# Side-chain changes in a minibinder designed against an MBL fold metallo-hydrolase

The target was an MBL fold metallo-hydrolase from Bacteroidaceae.

Target sequence: MKIKKFEFNMFPVNCYVLSDETKEAVIIDAGCFYEEEKQALKRYIDSNNLTVKHLLNTHLHLDHIFGNPFLLQEYGLKAEANQADEFWLEQAPAQSRMFGFQLPEAPVPLGKYICDGDIITF

Starting minibinder sequence: MLEIYIRRRPGRPPMIEVLDLDAPNPEPFSMEEIAELVGPDADEVELTAEELAAALAEIRRRRQ

Co-folded model of the target and the binder:
């Protein structure tokens, strides 16, 4: 098993990429905000020939979701998270203004809700 | 083969646990343990199933 850690954005937030010998991978909390952070994540995925099967969020506060629009654009990935947190997507533009910065992209909708006891195998 | 378990914690962020099905006697491990496996000085680690089991055992001993 391989574990890659990125430290992203101004808060900061850890992003993890988990992969195995199949080259299948999962991304957890893609907080890439700056262009160089987005490109670093992309280079890691591409240079290791990873097939990202799932994009997951542990919660949907704005600092954990900055990179989700980028991953949708580049790989067609839609984030999976608990429905109870979905309202944070709506709040992200207001929160960015409160912190004094502009979101790099508008938040995108979740692709799937996940629930307690869900199991993801790849 | 990996399995990922999602556990909601009231008033807290969801817990993500990972299980390596190829390990002998596989046990799930948490996002906090994932962070310790990488460590503060590295940004990547690659472990065999045996190395993973040994590293998790050491992490758990340190918590005692």
């Amino acid at each position: 098993m391989k574990i890659k850690k990125f430290e992203f954005n101004m808060f900061p937030v850890n992003c993890y990429v988990l992969s195995d010998e199949t080259k299948e991978a999962v991304i957890i909390d893609a907080g890439c905000f700056y262009e160089e952070e987005k490109q670093a994540l992309k280079r890691y995925i591409d240079s290791n020939n990873l097939t990202v099967k799932h994009l997951l969020n542990t919660h949907l506060h704005l600092d954990h979701i900055f990179g989700n629009p980028f991953l949708l654009q580049e790989y067609g990935l839609k984030a999976e998270a608990n429905q109870a947190d979905e309202f944070w997507l709506e709040q992200a533009p207001a929160q960015s203004r409160m912190f004094g910065f502009q979101l790099p992209e508008a938040p995108v909708p979740l692709g799937k809700y996940i629930c307690d006891g869900d199991i993801i195998t790849f | 083969m990996l399995e990922i378990y999602i556990r909601r914690r009231p008033g807290r962020p969801p817990m993500i646990e990972v299980l390596d099905l190829d390990a002998p006697n596989p046990e799930p491990f948490s996002m906090e343990e994932i962070a310790e496996l990488v460590g503060p000085d590295a940004d990547e680690v690659e472990l065999t199933a045996e190395e993973l089991a040994a590293a998790l055992a050491e992490i758990r001993r340190r918590r005692q």

All structures and binding outcomes described here were predicted by computation, and none was measured experimentally.

Trial 1. The change M31L replaced a methionine in the binder's first helix that lay against target Y16 and I28. Predicted affinity stayed about the same, and the starting design was retained. Leucine reached the same target residues, suggesting that this patch accepted either of these similarly sized hydrophobic side chains.

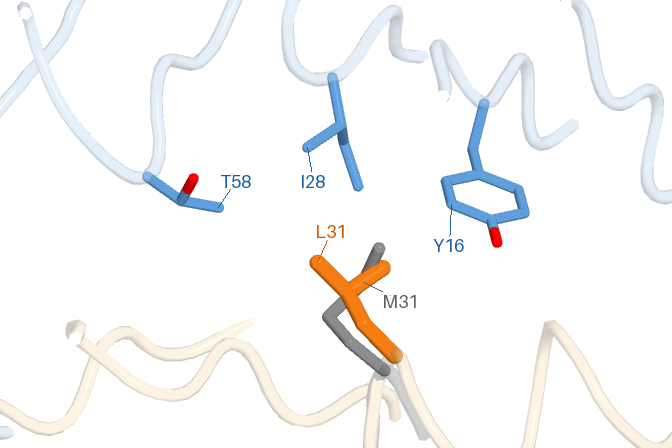
Binder M31L near target Y16, I28 and T58, with the old side chain in gray, the new one in orange and target residues in blue. Dashes in these pictures mark polar contacts in a single prediction; some don't hold up in repeat predictions, and the text doesn't count them.

Trial 2. I4P altered the binder's first strand, where isoleucine touched target V26, L56 and F122 and formed a backbone hydrogen bond with I120. The variant ranked level with the starting design and was not kept. Proline preserved these interactions and added packing against target I120. Proline often disrupts strands because it lacks an amide hydrogen, but its carbonyl can still accept a hydrogen bond, which may explain the tolerance.

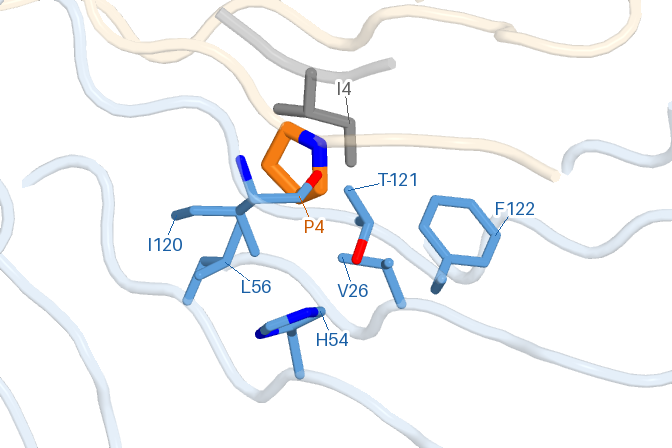
Binder I4P among target V26, L56, I120 and F122.

Trial 3. Y5H and L19A were made together. Binder Y5 rested on target I119, whereas L19, in the second strand, had no persistent target contact. Predicted affinity rose, and this became the best design so far. Histidine stayed on I119, and alanine likewise found no steady partner. Binder I16 gained target L56, while binder I4 lost V26 and L56 and binder E3 lost T121. These shifts did not clearly explain the gain, and neither change could be credited alone.

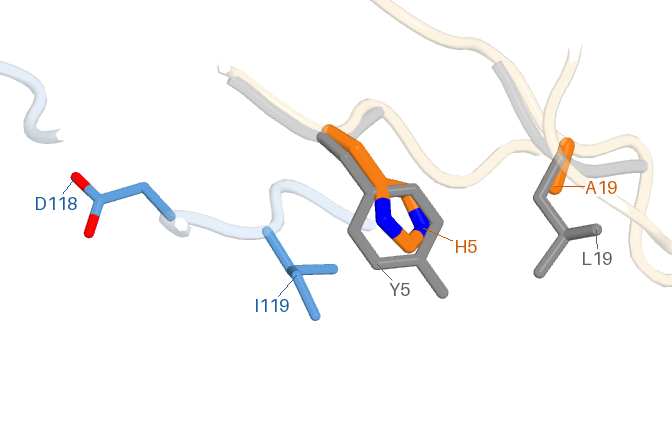
Binder Y5H and L19A, shown with target D118 and I119.

Trial 4. I4W was combined with A42Y. Binder I4 now touched target F122 and bonded to the I120 backbone, while loop residue A42 only grazed target K5. The pair scored below the best design so far and was discarded. Tryptophan spread across target L18, V26, I28, L56, I120 and F122, and tyrosine remained peripheral. Binder I16 lost target I28, and binder M1 lost its hydrogen bond to target D20. The bulky indole may have displaced useful packing, although its effect was not isolated.

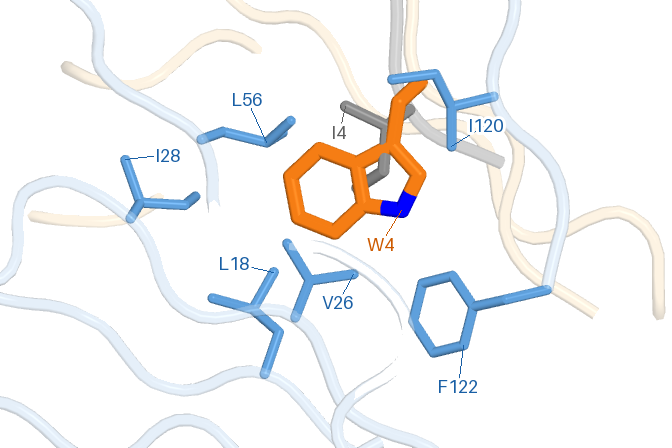
Binder I4W with target L18, V26, I28, L56, I120 and F122.

Trial 5. L37K changed a binder helix residue that contacted target I3, and E44D shortened a third-strand residue that lay along target K2 and K4 and hydrogen-bonded to Y44. Predicted affinity fell sharply, so neither was kept. The lysine had no lasting target contact, the aspartate met target F6 instead of the former partners, and binder V38 also lost I3. Loss of hydrophobic cover on I3, the shorter reach of aspartate, or both may have shifted this side of the binder.

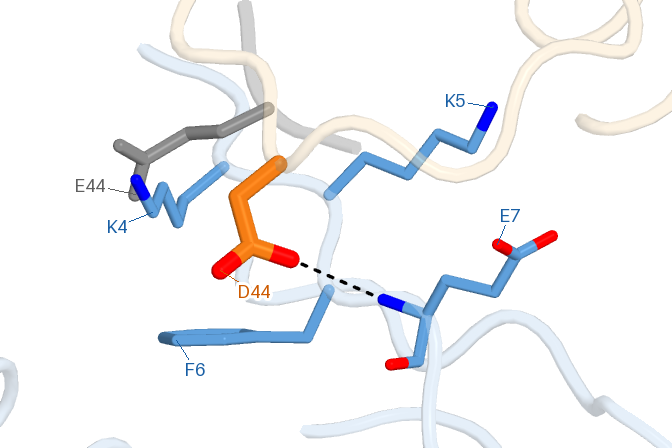
Binder E44D near target K4, K5, F6 and E7, with the old binder superimposed on the new pose.

Trial 6. In the binder's first helix, I34L exchanged an isoleucine nestled against target I3, Y16 and L18 for its isomer. The ranking hardly moved, and isoleucine stayed. Leucine made the same contacts, so hydrophobic volume probably mattered more here than the position of the branch.

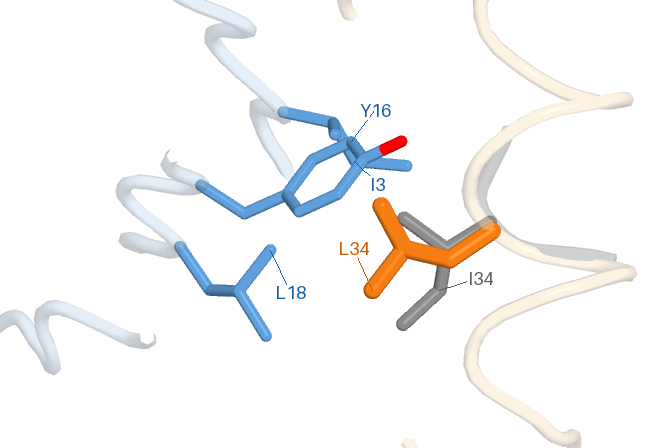
Binder I34L beside target I3, Y16 and L18.

Trial 7. V18W and L47Q affected the binder's second and third strands. V18 had touched target L18, and L47 had shared a backbone hydrogen bond with target M1. This variant ranked far lower and was rejected. It could not be placed reliably on the target, leaving no new contacts to interpret. Crowding by tryptophan was a plausible cause, but glutamine could also have contributed.

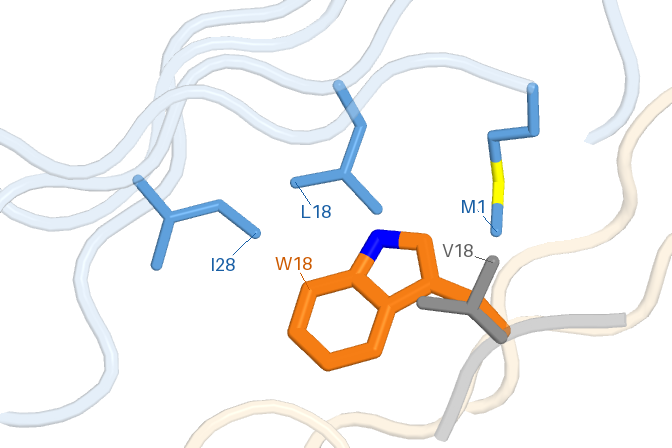
Binder V18W with target M1, L18 and I28.

Trial 8. D22N removed a negative charge from a binder loop close to target E21, while L47H replaced the leucine whose backbone paired with target M1. Together they were predicted to diminish binding and were dropped. Asparagine formed a hydrogen bond to E21 and histidine kept the backbone pairing, so the contacts did not explain the decline. Binder L47 may have had a hydrophobic role within the fold, though it was never changed alone.

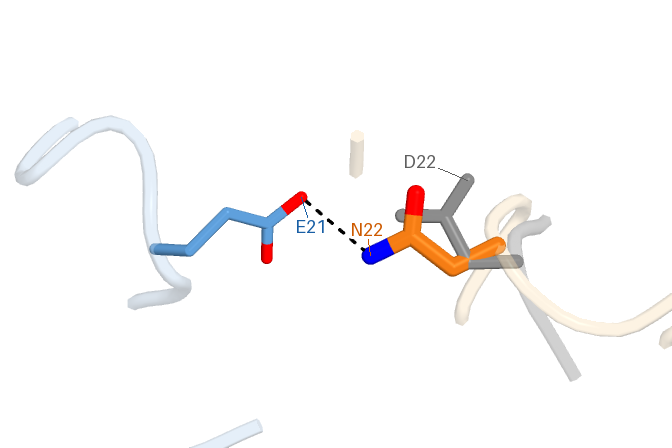
Binder D22N next to target E21.

Trial 9. Two binder loops were altered by R8L and D43R. R8 had contacted target D116 and hydrogen-bonded to it through the backbone; D43 had formed a salt bridge with target K4 and a backbone bond with K5. Predicted affinity was essentially unchanged, and the pair was not adopted. Leucine kept the D116 interactions and added target N82, I114 and C115. The new arginine bonded to the backbone of target E7 instead, and binder L37 and V38 lost target I3. Gains at one loop may have offset losses around the other.

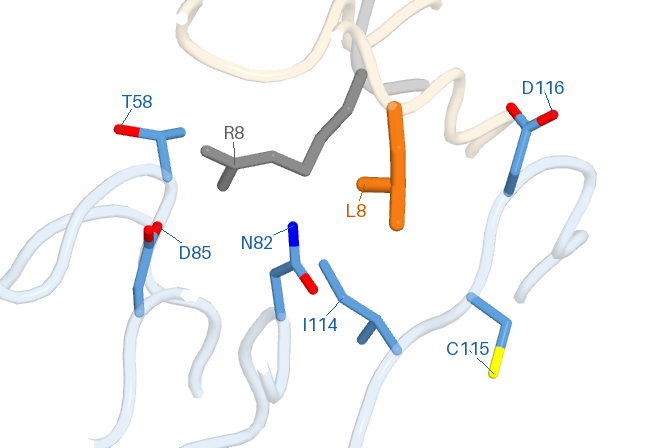
Binder R8L among target N82, I114, C115 and D116.

Trial 10. R7H replaced an arginine in the binder's first strand that only brushed target D116. The variant scored on a par with the best design so far, which remained in place. Histidine was just as marginal, consistent with a side chain that contributed little to the interface.

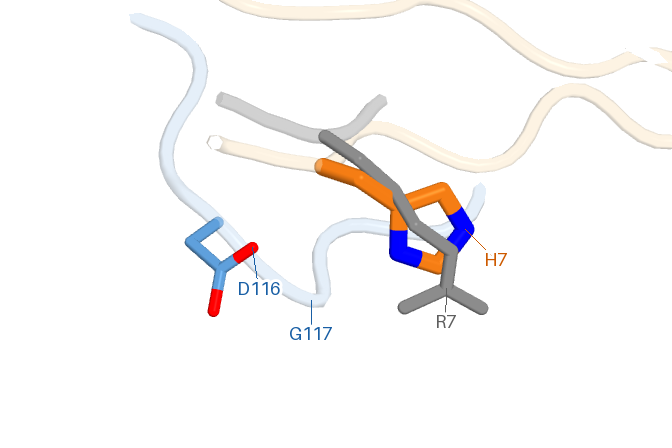
Binder R7H near target D116 and G117.

Trial 11. L2Y introduced an aromatic ring where binder L2 fitted among target M1, L18, S19, D20 and F122 and paired with the F122 backbone. Predicted affinity decreased, and leucine was retained. Tyrosine gained a hydrogen bond to the backbone of target M1 but gave up L18 and S19, and binder M1 lost its bond to target D20. The site appeared to favor the shape of leucine over an added polar interaction.

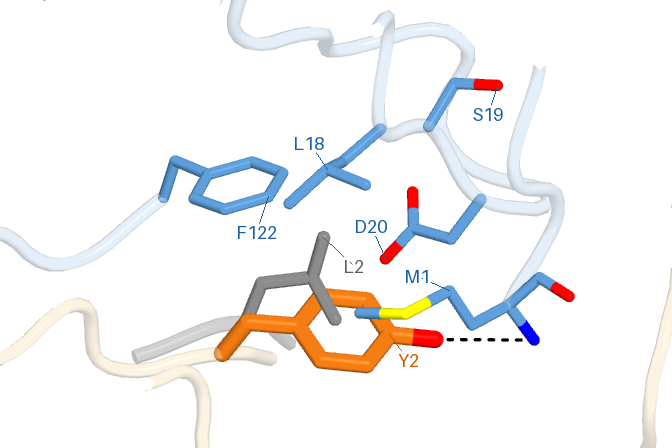
Binder L2Y with target M1, L18, S19, D20 and F122.

Trial 12. P14V replaced a binder loop proline that made only glancing contact with target T58 and H59. Predicted affinity increased greatly, and the change was carried forward with Y5H and L19A. Valine settled against T58 and formed a backbone-to-backbone hydrogen bond with it. Elsewhere, binder E44 gained packing against target Y44, and binder L52 lost target M1. Unlike proline, valine has an amide hydrogen and readily adopts an extended conformation, which probably allowed the new pairing.

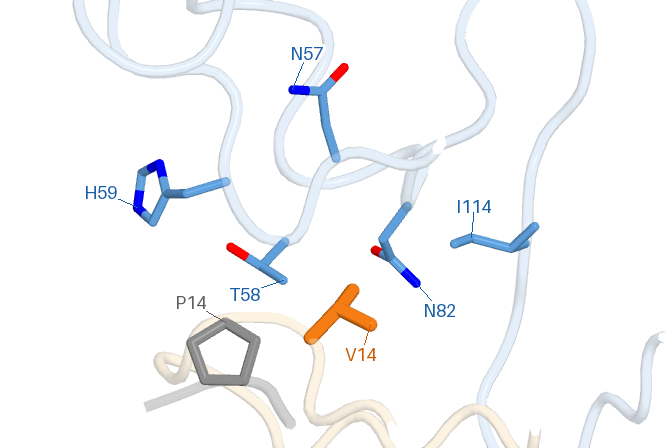
Binder P14V beside target N57, T58 and H59.

Trial 13. L2I was paired with L21V. Binder L2 still sat among target M1, L18, S19, D20 and F122, while loop residue L21 lightly touched target T121. The variant scored far below the best design so far and was set aside. Isoleucine missed target L18 and S19, valine had no steady partner, and binder M1 lost its bond to target D20. Branching nearer the backbone may have spoiled the fit at position 2, but the two effects could not be separated.

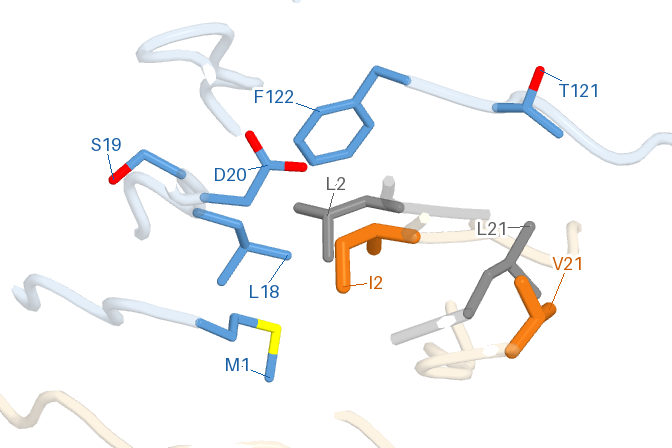
Binder L2I and L21V with target L18, S19, D20, T121 and F122.

Trial 14. L21P changed only the binder loop leucine that skimmed target T121. The design ranked lower and was not kept. Proline made no sustained target contact; binder L2 lost target L18 and S19, and binder M1 lost its bond to target D20, despite added contacts at binder I6 and V38. L21 may therefore have helped indirectly by holding the binder's N-terminus in position.

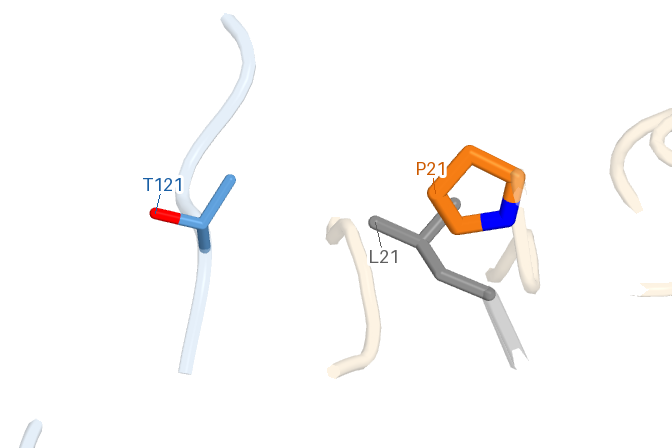
Binder L21P near target T121.

Trial 15. M1L replaced the binder's first residue, which lay against target T121 and made a backbone hydrogen bond to D20. Predicted affinity fell, so methionine remained. Leucine preserved both interactions and also reached target F122, but neighboring binder L2 lost target L18 and S19. The extra contact may have come at the cost of seating L2 less well.

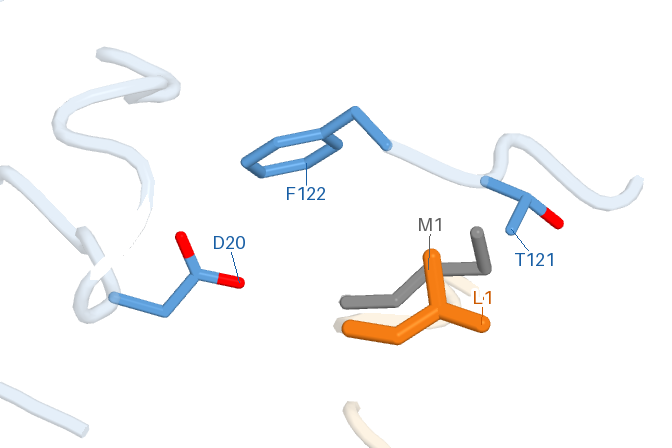
Binder M1L with target D20, T121 and F122.

Trial 16. M15E, in the binder's second strand, accompanied E36A in its first helix. Neither original residue consistently touched the target. There was no appreciable change in rank, and neither was carried forward. The replacements also stayed out of the interface, which probably accounted for the tolerance.

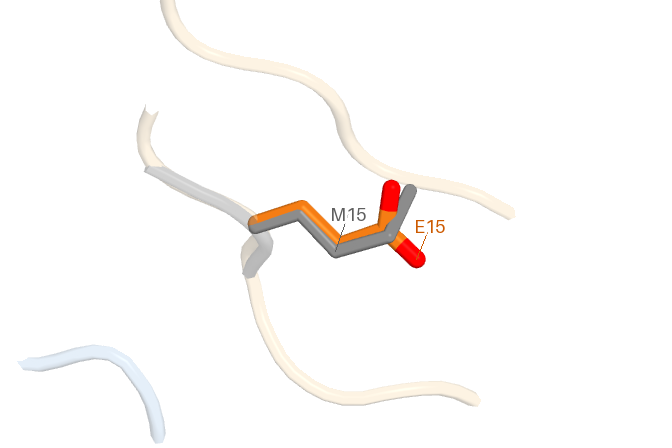
Binder M15E, with no target residue near enough to be drawn.

Trial 17. R8H replaced the binder arginine that by now touched target N82 and D116, formed a salt bridge with D85 and made a backbone hydrogen bond to D116. Predicted affinity held steady, and arginine was retained. Histidine lost the salt bridge, kept the other interactions and hydrogen-bonded to N82. Either the new bond compensated or the salt bridge had been worth little.

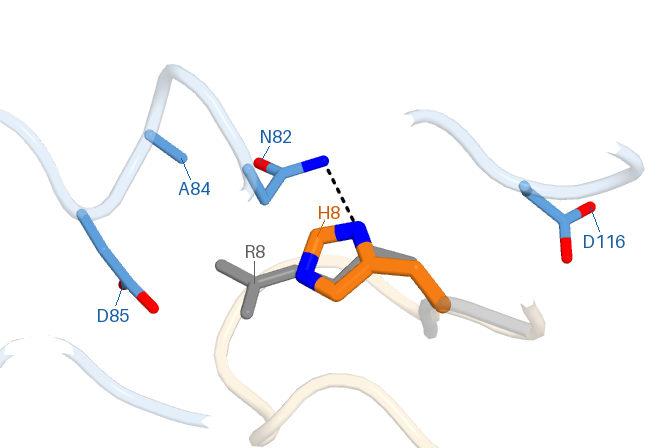
Binder R8H among target N82, A84, D85 and D116.

Trial 18. R8T put a short polar side chain in place of the same arginine, which had engaged target N82, D85 and D116. The variant ranked alongside the best design so far without replacing it. Threonine kept only the packing and backbone bond with D116, while binder V14 gained target I114 and binder P13 lost target H59. This suggested that the salt bridge was dispensable, as exposed ion pairs often are.

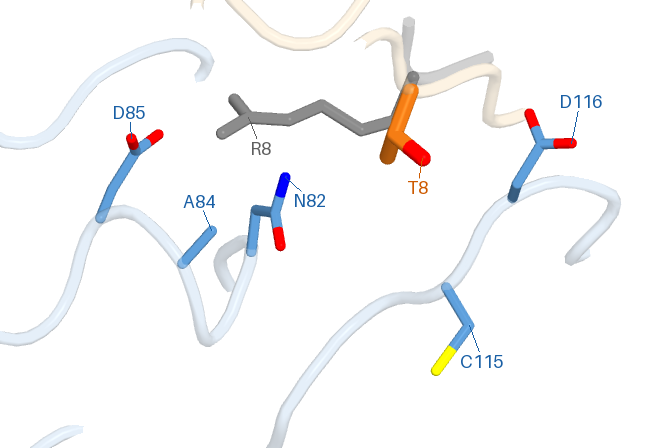
Binder R8T near target N82, D85, C115 and D116.

The best design overall came from trial 12 and carried Y5H, L19A and P14V. It ranked far higher than the starting design, and its interface was predicted with confidence.

Final minibinder sequence: MLEIHIRRRPGRPVMIEVADLDAPNPEPFSMEEIAELVGPDADEVELTAEELAAALAEIRRRRQ

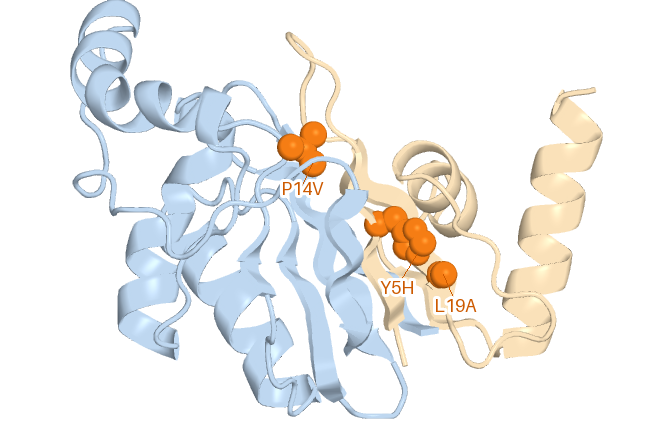
The whole final complex, with the target in pale blue, the binder in pale orange and the side chains changed by Y5H, L19A and P14V as orange spheres.

Taken together, the predictions favored a binder that paired with the target's backbone and covered the hydrophobic surface alongside it. Binder L2, I4 and I6 bonded to the target strand running from G117 to F122, while binder D43, V45 and L47 paired with target K5, I3 and M1. Valine in place of proline at binder position 14 added pairing with target T58 and gave the only gain traceable to a single change. Binder H5 and A19 were favored as a pair.

Among side chains, the predictions favored leucine at binder position 2, apparently supported by binder M1 and L21; every variant seen to lose the contacts from position 2 to target L18 and S19 ranked lower. Hydrophobic binder residues I16, V18, M31, I34, L37 and V38 covered the surface around target I3, Y16, L18 and I28, with leucine serving about equally well at 31 and 34. Acidic binder D43 and E44 lay by target K4, although their charges were never tested in isolation. Binder positions 7, 8, 15 and 36 tolerated the replacements tried, with position 8 always keeping its backbone bond to target D116.

The predictions argued against disturbing the binder's N-terminal fit. With less certainty, since the changes came in pairs, they also disfavored tryptophan at binder position 4 or 18, lysine at 37, a shorter acid at 44 and polar residues at 47. Added side-chain contacts alone were a poor guide to predicted affinity, particularly when neighboring residues lost theirs.